The target is a PqqD family protein from Pseudomonadota. Its binding site is a largely hydrophobic surface of β-strands, bordered by charged loops and a helix.

Target sequence: MDGFMNAVTRFHRPRWVIARVIDDKTVLYQADSGEVFYLEGTAVAMWRWIAERDDFTMDDLAQAMSAAFAGDPDQMRAEIKTFIDDLVEQSLLHIGEAAACR

Starting design, an 87-residue minibinder: MIIEMTLEELFEIWDATENVAELVKMVIEIHNQPAEEAREILEKLREEIREIARRGVSRREAEFIDFLEEIAEAILERKEEEEEEEQ

Predicted complex (target, then binder):
Amino acid sequence: MDGFMNAVTRFHRPRWVIARVIDDKTVLYQADSGEVFYLEGTAVAMWRWIAERDDFTMDDLAQAMSAAFAGDPDQMRAEIKTFIDDLVEQSLLHIGEAAACR
Amino acid sequence: MIIEMTLEELFEIWDATENVAELVKMVIEIHNQPAEEAREILEKLREEIREIARRGVSRREAEFIDFLEEIAEAILERKEEEEEEEQ
Repeated sequence: MDGFMNAVTRFHRPRWVIARVIDDKTVLYQADSGEVFYLEGTAVAMWRWIAERDDFTMDDLAQAMSAAFAGDPDQMRAEIKTFIDDLVEQSLLHIGEAAACR
Repeated sequence: MIIEMTLEELFEIWDATENVAELVKMVIEIHNQPAEEAREILEKLREEIREIARRGVSRREAEFIDFLEEIAEAILERKEEEEEEEQ
């Protein structure tokens, strides 16, 4: 999935993902799979931003993170893409309707 | 970075007490049972939580217990929706 090329691709959190900050850690539980996920580093900031909204595009997240990170924009985008791909693979995000998807 | 683990592994990392261990087993059982049985186990889970609270809990224990209860409720809600959609 090329997030850069899919400007209409929207991501959203499934209802079955429970998130909690416990003892200064960010933990996700996927109620469908029964798996637990532990977030560290920049992933914590990215998930916090994601959690504040109903859906988003990869560009939305990239804009939000560009103010927080000084560095190579292309490398930052690649890291964001990797993070999003990981979340989708683990069903911690779902891909929404890209167009007239039925 | 995302690190995948099991609920049991999370319990071990949080250094949760023996009080919480049985709750973790109940949440795992709720996940493995159909909605009707899972609902009964959730009620037992809630009773156990109230009993643990009477004995006193640390802030760390309370936070983890809260997470477990929220998880258990989400699992049951998912199972109930799935069963209704298949009717």

The binder's N-terminal strand pairs with the target backbone along V36, Y38 and E40, while its fourth helix lies across target I18, R20, V27 and Y29. Every effect on binding described here comes from a calculation on computed structures, with no experimental measurement. Each round is compared with the reference, the best design up to that point.

In round 1, F67Y in the fourth helix is predicted to stabilize the complex. The tyrosine still rests against target I18, R20 and V27, trades Y29 for I22, and adds a hydrogen bond to the I18 backbone. Binder L7, F64 and I71 also gain packing. The hydroxyl probably anchors the ring while preserving its hydrophobic fit. This variant becomes the reference.

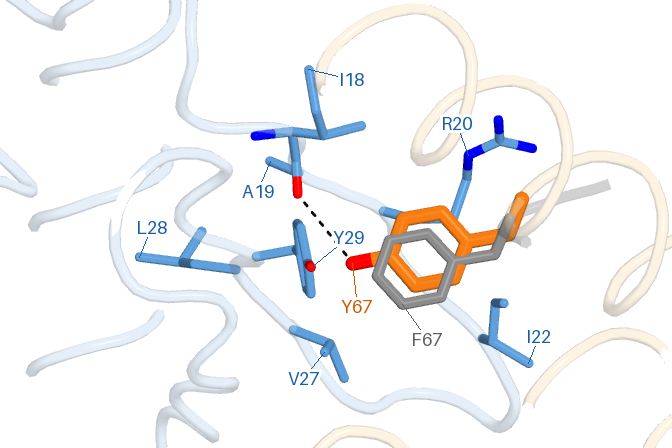
F67Y near target I18, R20, I22 and V27, with the old side chain gray, the new one orange and target residues blue. In every panel, a dashed line is a polar contact in that particular model; the text follows the consensus of the predictions, so the two can differ.

Round 2 introduces E4S in the binder strand and leaves predicted stability about the same. Serine removes a negative charge beside target E35 and still touches F37, suggesting that the repulsion costs little. The reference keeps E4.

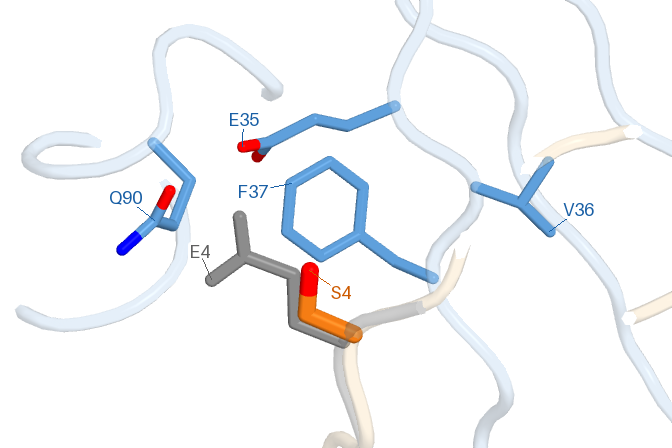
E4S beside target E35 and F37.

Y67V, in round 3, is predicted to destabilize the complex severely. The binder can no longer be placed reliably, so its new contacts are unknown. Valine is probably too short to cover target I18, R20, I22 and V27, and it lacks the hydrogen-bonding hydroxyl.

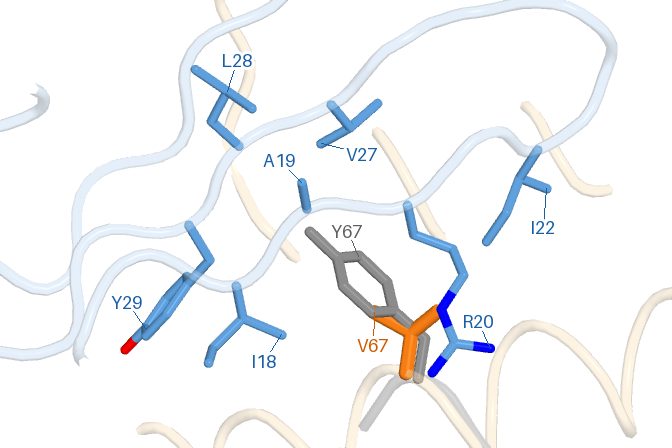
Y67V laid onto the reference pose, near target I18, R20, I22 and V27.

Round 4 tests E77L in the fourth helix, and the prediction is a less stable complex. Glutamate forms a salt bridge with R15 in a target loop, whereas leucine only grazes that residue. The charge pair appears to be lost without useful packing in return.

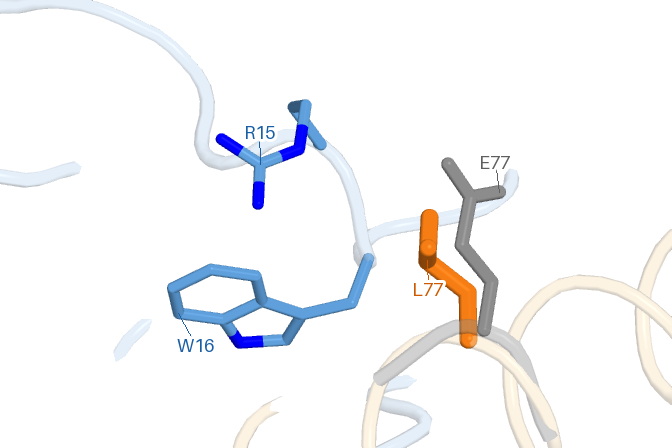
E77L near target R15 and W16.

Together, Y67D and E81Q in round 5 are predicted to destabilize the complex greatly. No dependable binding arrangement emerges. Aspartate would bring a charge to the mostly hydrophobic patch that the tyrosine covers, and glutamine cannot keep the salt bridge from binder E81 to target R15. Round 3 suggests that losing the ring could suffice, but the two effects are not separated.

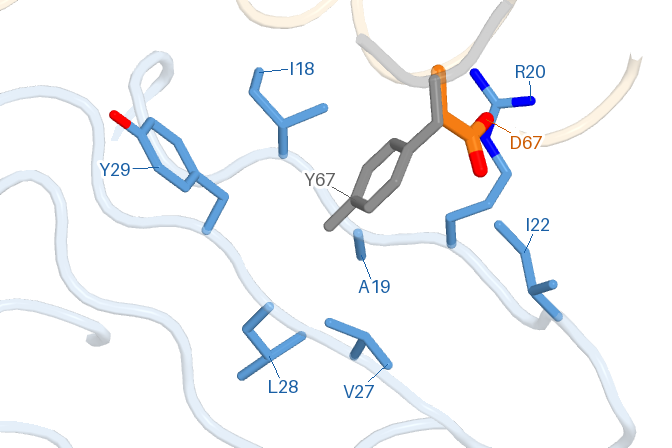
Y67D laid onto the reference pose, near target I18, R20, I22 and V27.

Round 6 combines R60M and R78Q, both in the fourth helix, and is predicted to destabilize the complex. Methionine lies against target I22 and D23 but gives up the salt bridge to D23. Glutamine retains contact with target W16 and replaces the salt bridge to D32 with a hydrogen bond. Either lost charge pair may contribute, despite a new one between binder E63 and target R20.

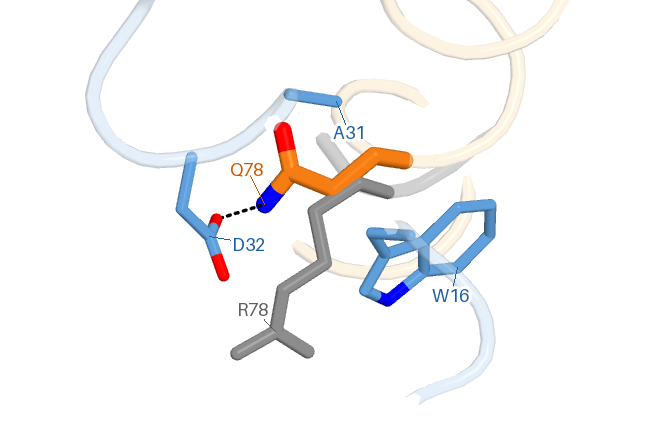
R78Q near target W16, A31 and D32.

Round 7 pairs M1S and I2M at the start of the binder strand and is predicted to stabilize the complex. Serine preserves the backbone hydrogen bond to target E40. At position 2, methionine keeps target F37 and L39 and exchanges F83 and L87 for D86 and L92, while binder I3 loses its packing against target Y38. The flexible methionine may suit this groove between strand and helix, although neither substitution is tested alone. Both enter the reference.

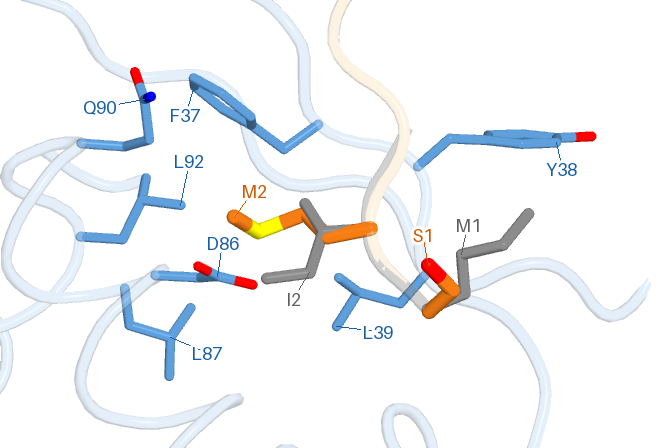
M1S and I2M near target F37, L39, D86 and L92.

With E4R in round 8, predicted stability is essentially unchanged. Arginine keeps the packing against target E35 and F37 and turns the repulsion with E35 into a salt bridge. As in round 2, charge here seems to matter little, and E4 stays.

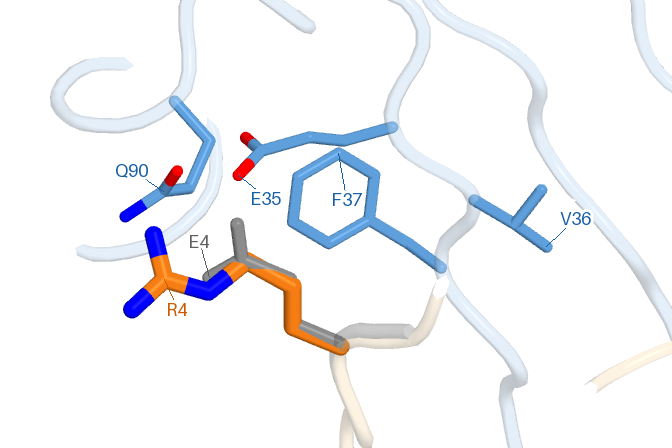
E4R beside target E35 and F37.

Y67W, in round 9, is predicted to destabilize the complex. Tryptophan keeps the hydrogen bond to the target I18 backbone and additionally reaches Y29 and V36. However, binder L7 loses target Y29, and binder H31 loses its hydrogen bonds to the backbone of target A31 and D32. The larger ring may gain local contacts at the expense of the wider fit.

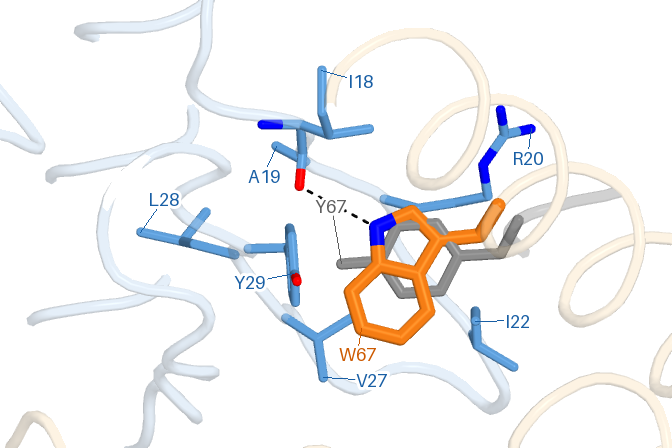
Y67W near target I18, I22, V27 and Y29.

Round 10 couples Y67W with nearby E69R, and the pair is predicted to destabilize the complex. Tryptophan still hydrogen-bonds to target I18 but no longer packs against it, and binder H31 loses its bond to target D32. Position 69, previously without a consistent contact, now puts a positive charge near target R20. That repulsion may add a cost, but tryptophan alone is already unfavorable.

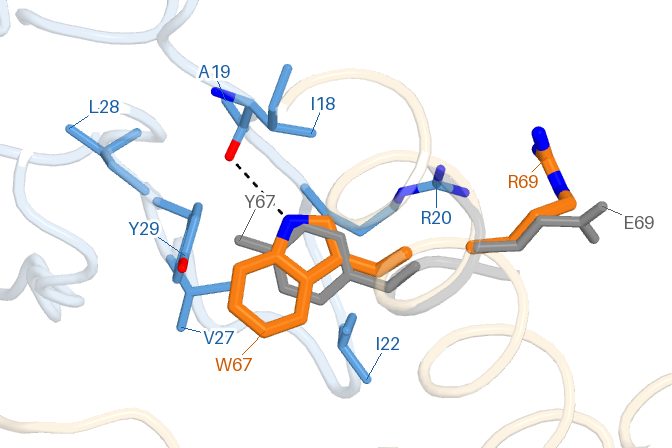
Y67W and E69R near target I18, R20 and V27.

In round 11, F64L in the fourth helix has no appreciable effect on predicted stability. Leucine meets target I22 as phenylalanine does, so this contact apparently needs no aromatic ring. The reference retains F64.

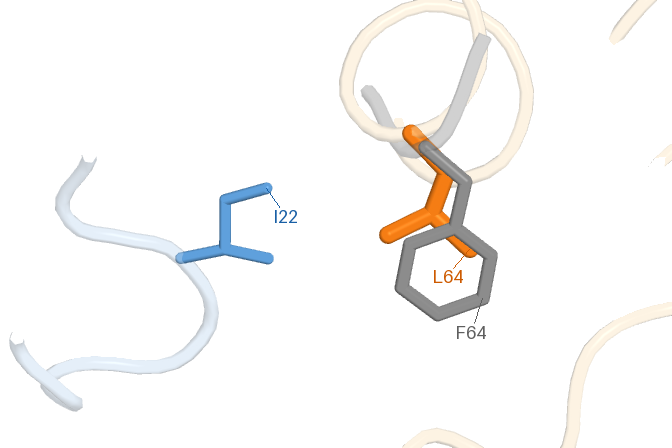
F64L beside target I22.

R60K and Y67W, combined in round 12, are predicted to destabilize the complex. Lysine preserves the salt bridge to target D23, which makes tryptophan the likelier cause. The ring reaches target Y29 and V36 but loses packing against I18, and binder L7 again loses target Y29. No lost contact is common to all the tryptophan variants, so the contacts explain the penalty only in part.

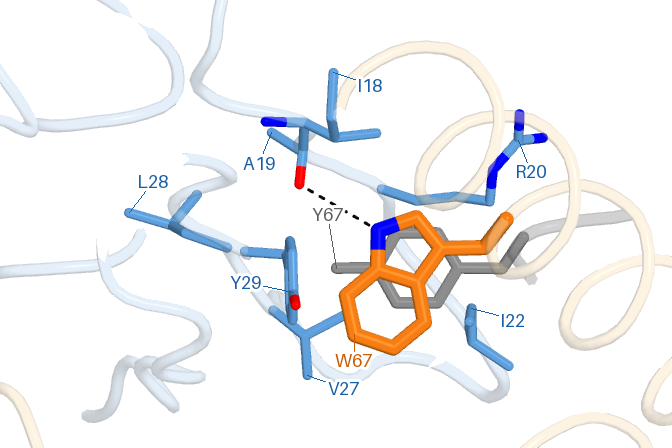
Y67W among target I18, R20, V27 and Y29.

For R60V with E81A in round 13, the prediction is a destabilized complex. Valine touches target D23 without a salt bridge, and alanine gives up the bridge to target R15, merely brushing W16. Losing charge pairs at opposite ends of the helix plausibly explains the result, though the share of each is unknown.

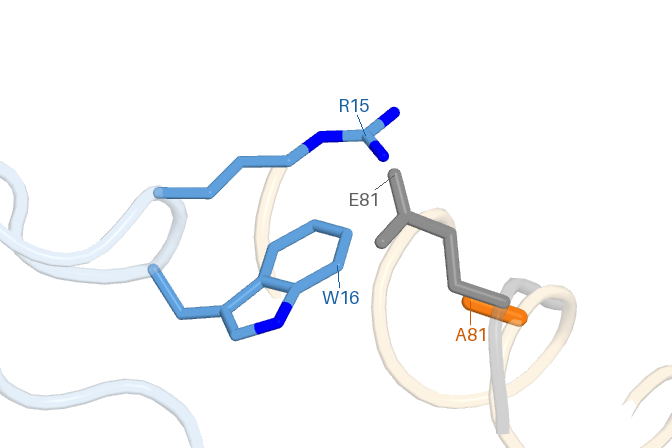
E81A near target R15 and W16.

Round 14 places M5R in the binder strand and is predicted to destabilize the complex. Methionine pairs with the backbone of target V36 and nestles against V36 and Y38, whereas arginine holds no lasting contact. A charged side chain probably suits this hydrophobic surface poorly and loosens the strand pairing. Contacts also shift elsewhere, with binder I13 now meeting target I22 and Y38.

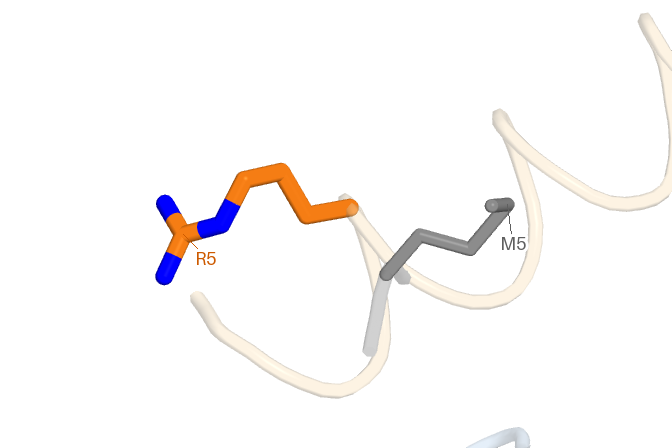
M5R with the reference binder laid onto the new pose, where no target residue is close enough to be drawn.

In round 15, L7F in the first helix and R78Q are together predicted to destabilize the complex strongly. Phenylalanine keeps target Y29 but loses V36, and glutamine again reduces the salt bridge with target D32 to a hydrogen bond. Binder E4, W14 and H31 also lose contacts. Poorer packing may compound the lost charge, but neither substitution is isolated.

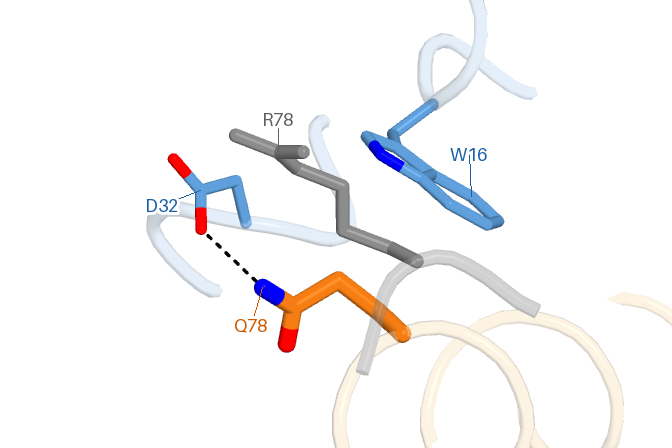
R78Q beside target W16 and D32.

E70R, in round 16, leaves the complex about as stable in prediction. This fourth-helix glutamate packs against target I18 and forms a salt bridge with R20, while arginine makes only glancing contact with either. The contacts do not explain why the loss is tolerated, and the substitution is not kept.

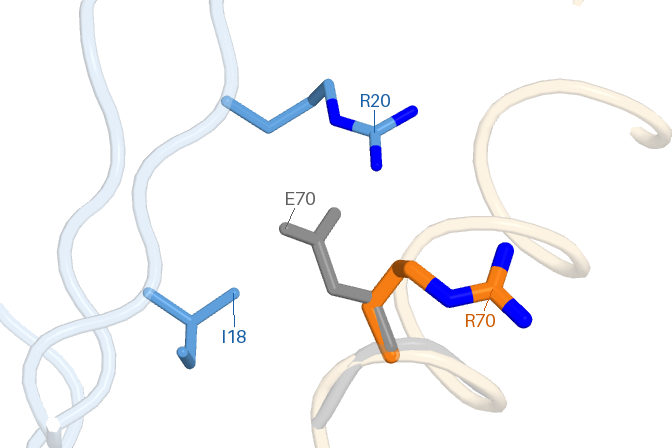
E70R near target I18 and R20.

The best design is the reference from round 7, carrying M1S, I2M and F67Y. It is predicted to form a far more stable complex than the starting design, with a confidently modelled interface.

Final sequence: SMIEMTLEELFEIWDATENVAELVKMVIEIHNQPAEEAREILEKLREEIREIARRGVSRREAEFIDYLEEIAEAILERKEEEEEEEQ

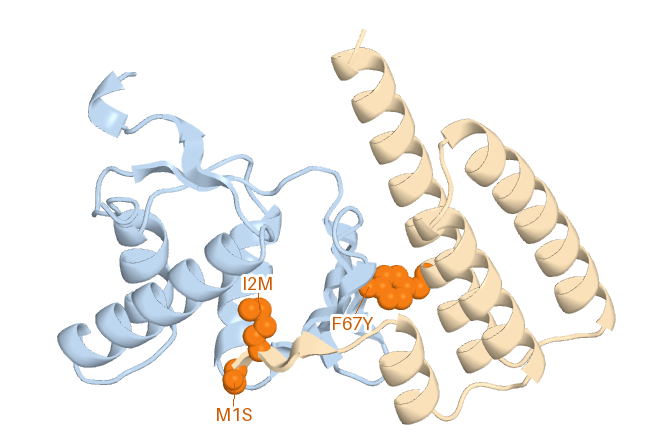
The final complex, with the target pale blue, the binder pale orange and the side chains that differ from the start as orange spheres.

The predictions favor a binder that pairs a strand with target V36 to E40 and covers the adjoining hydrophobic surface with a helix. On the binder strand, they favor S1 together with M2, and a hydrophobic M5 against target V36 and Y38. On the helix, tyrosine is the best residue tried at position 67, combining aromatic packing with a hydrogen bond to the target I18 backbone. Around this core, they favor complementary charges: binder E77 facing target R15 and, on evidence from paired substitutions only, binder R60, R78 and E81 facing target D23, D32 and R15, respectively. Similar paired evidence supports keeping binder L7. Binder positions 4, 64 and 70 tolerate the substitutions tried, so not every salt bridge appears to matter. The changes to avoid are a small, charged or oversized residue at 67, arginine at 5, and removal of the charges that face the target's loops.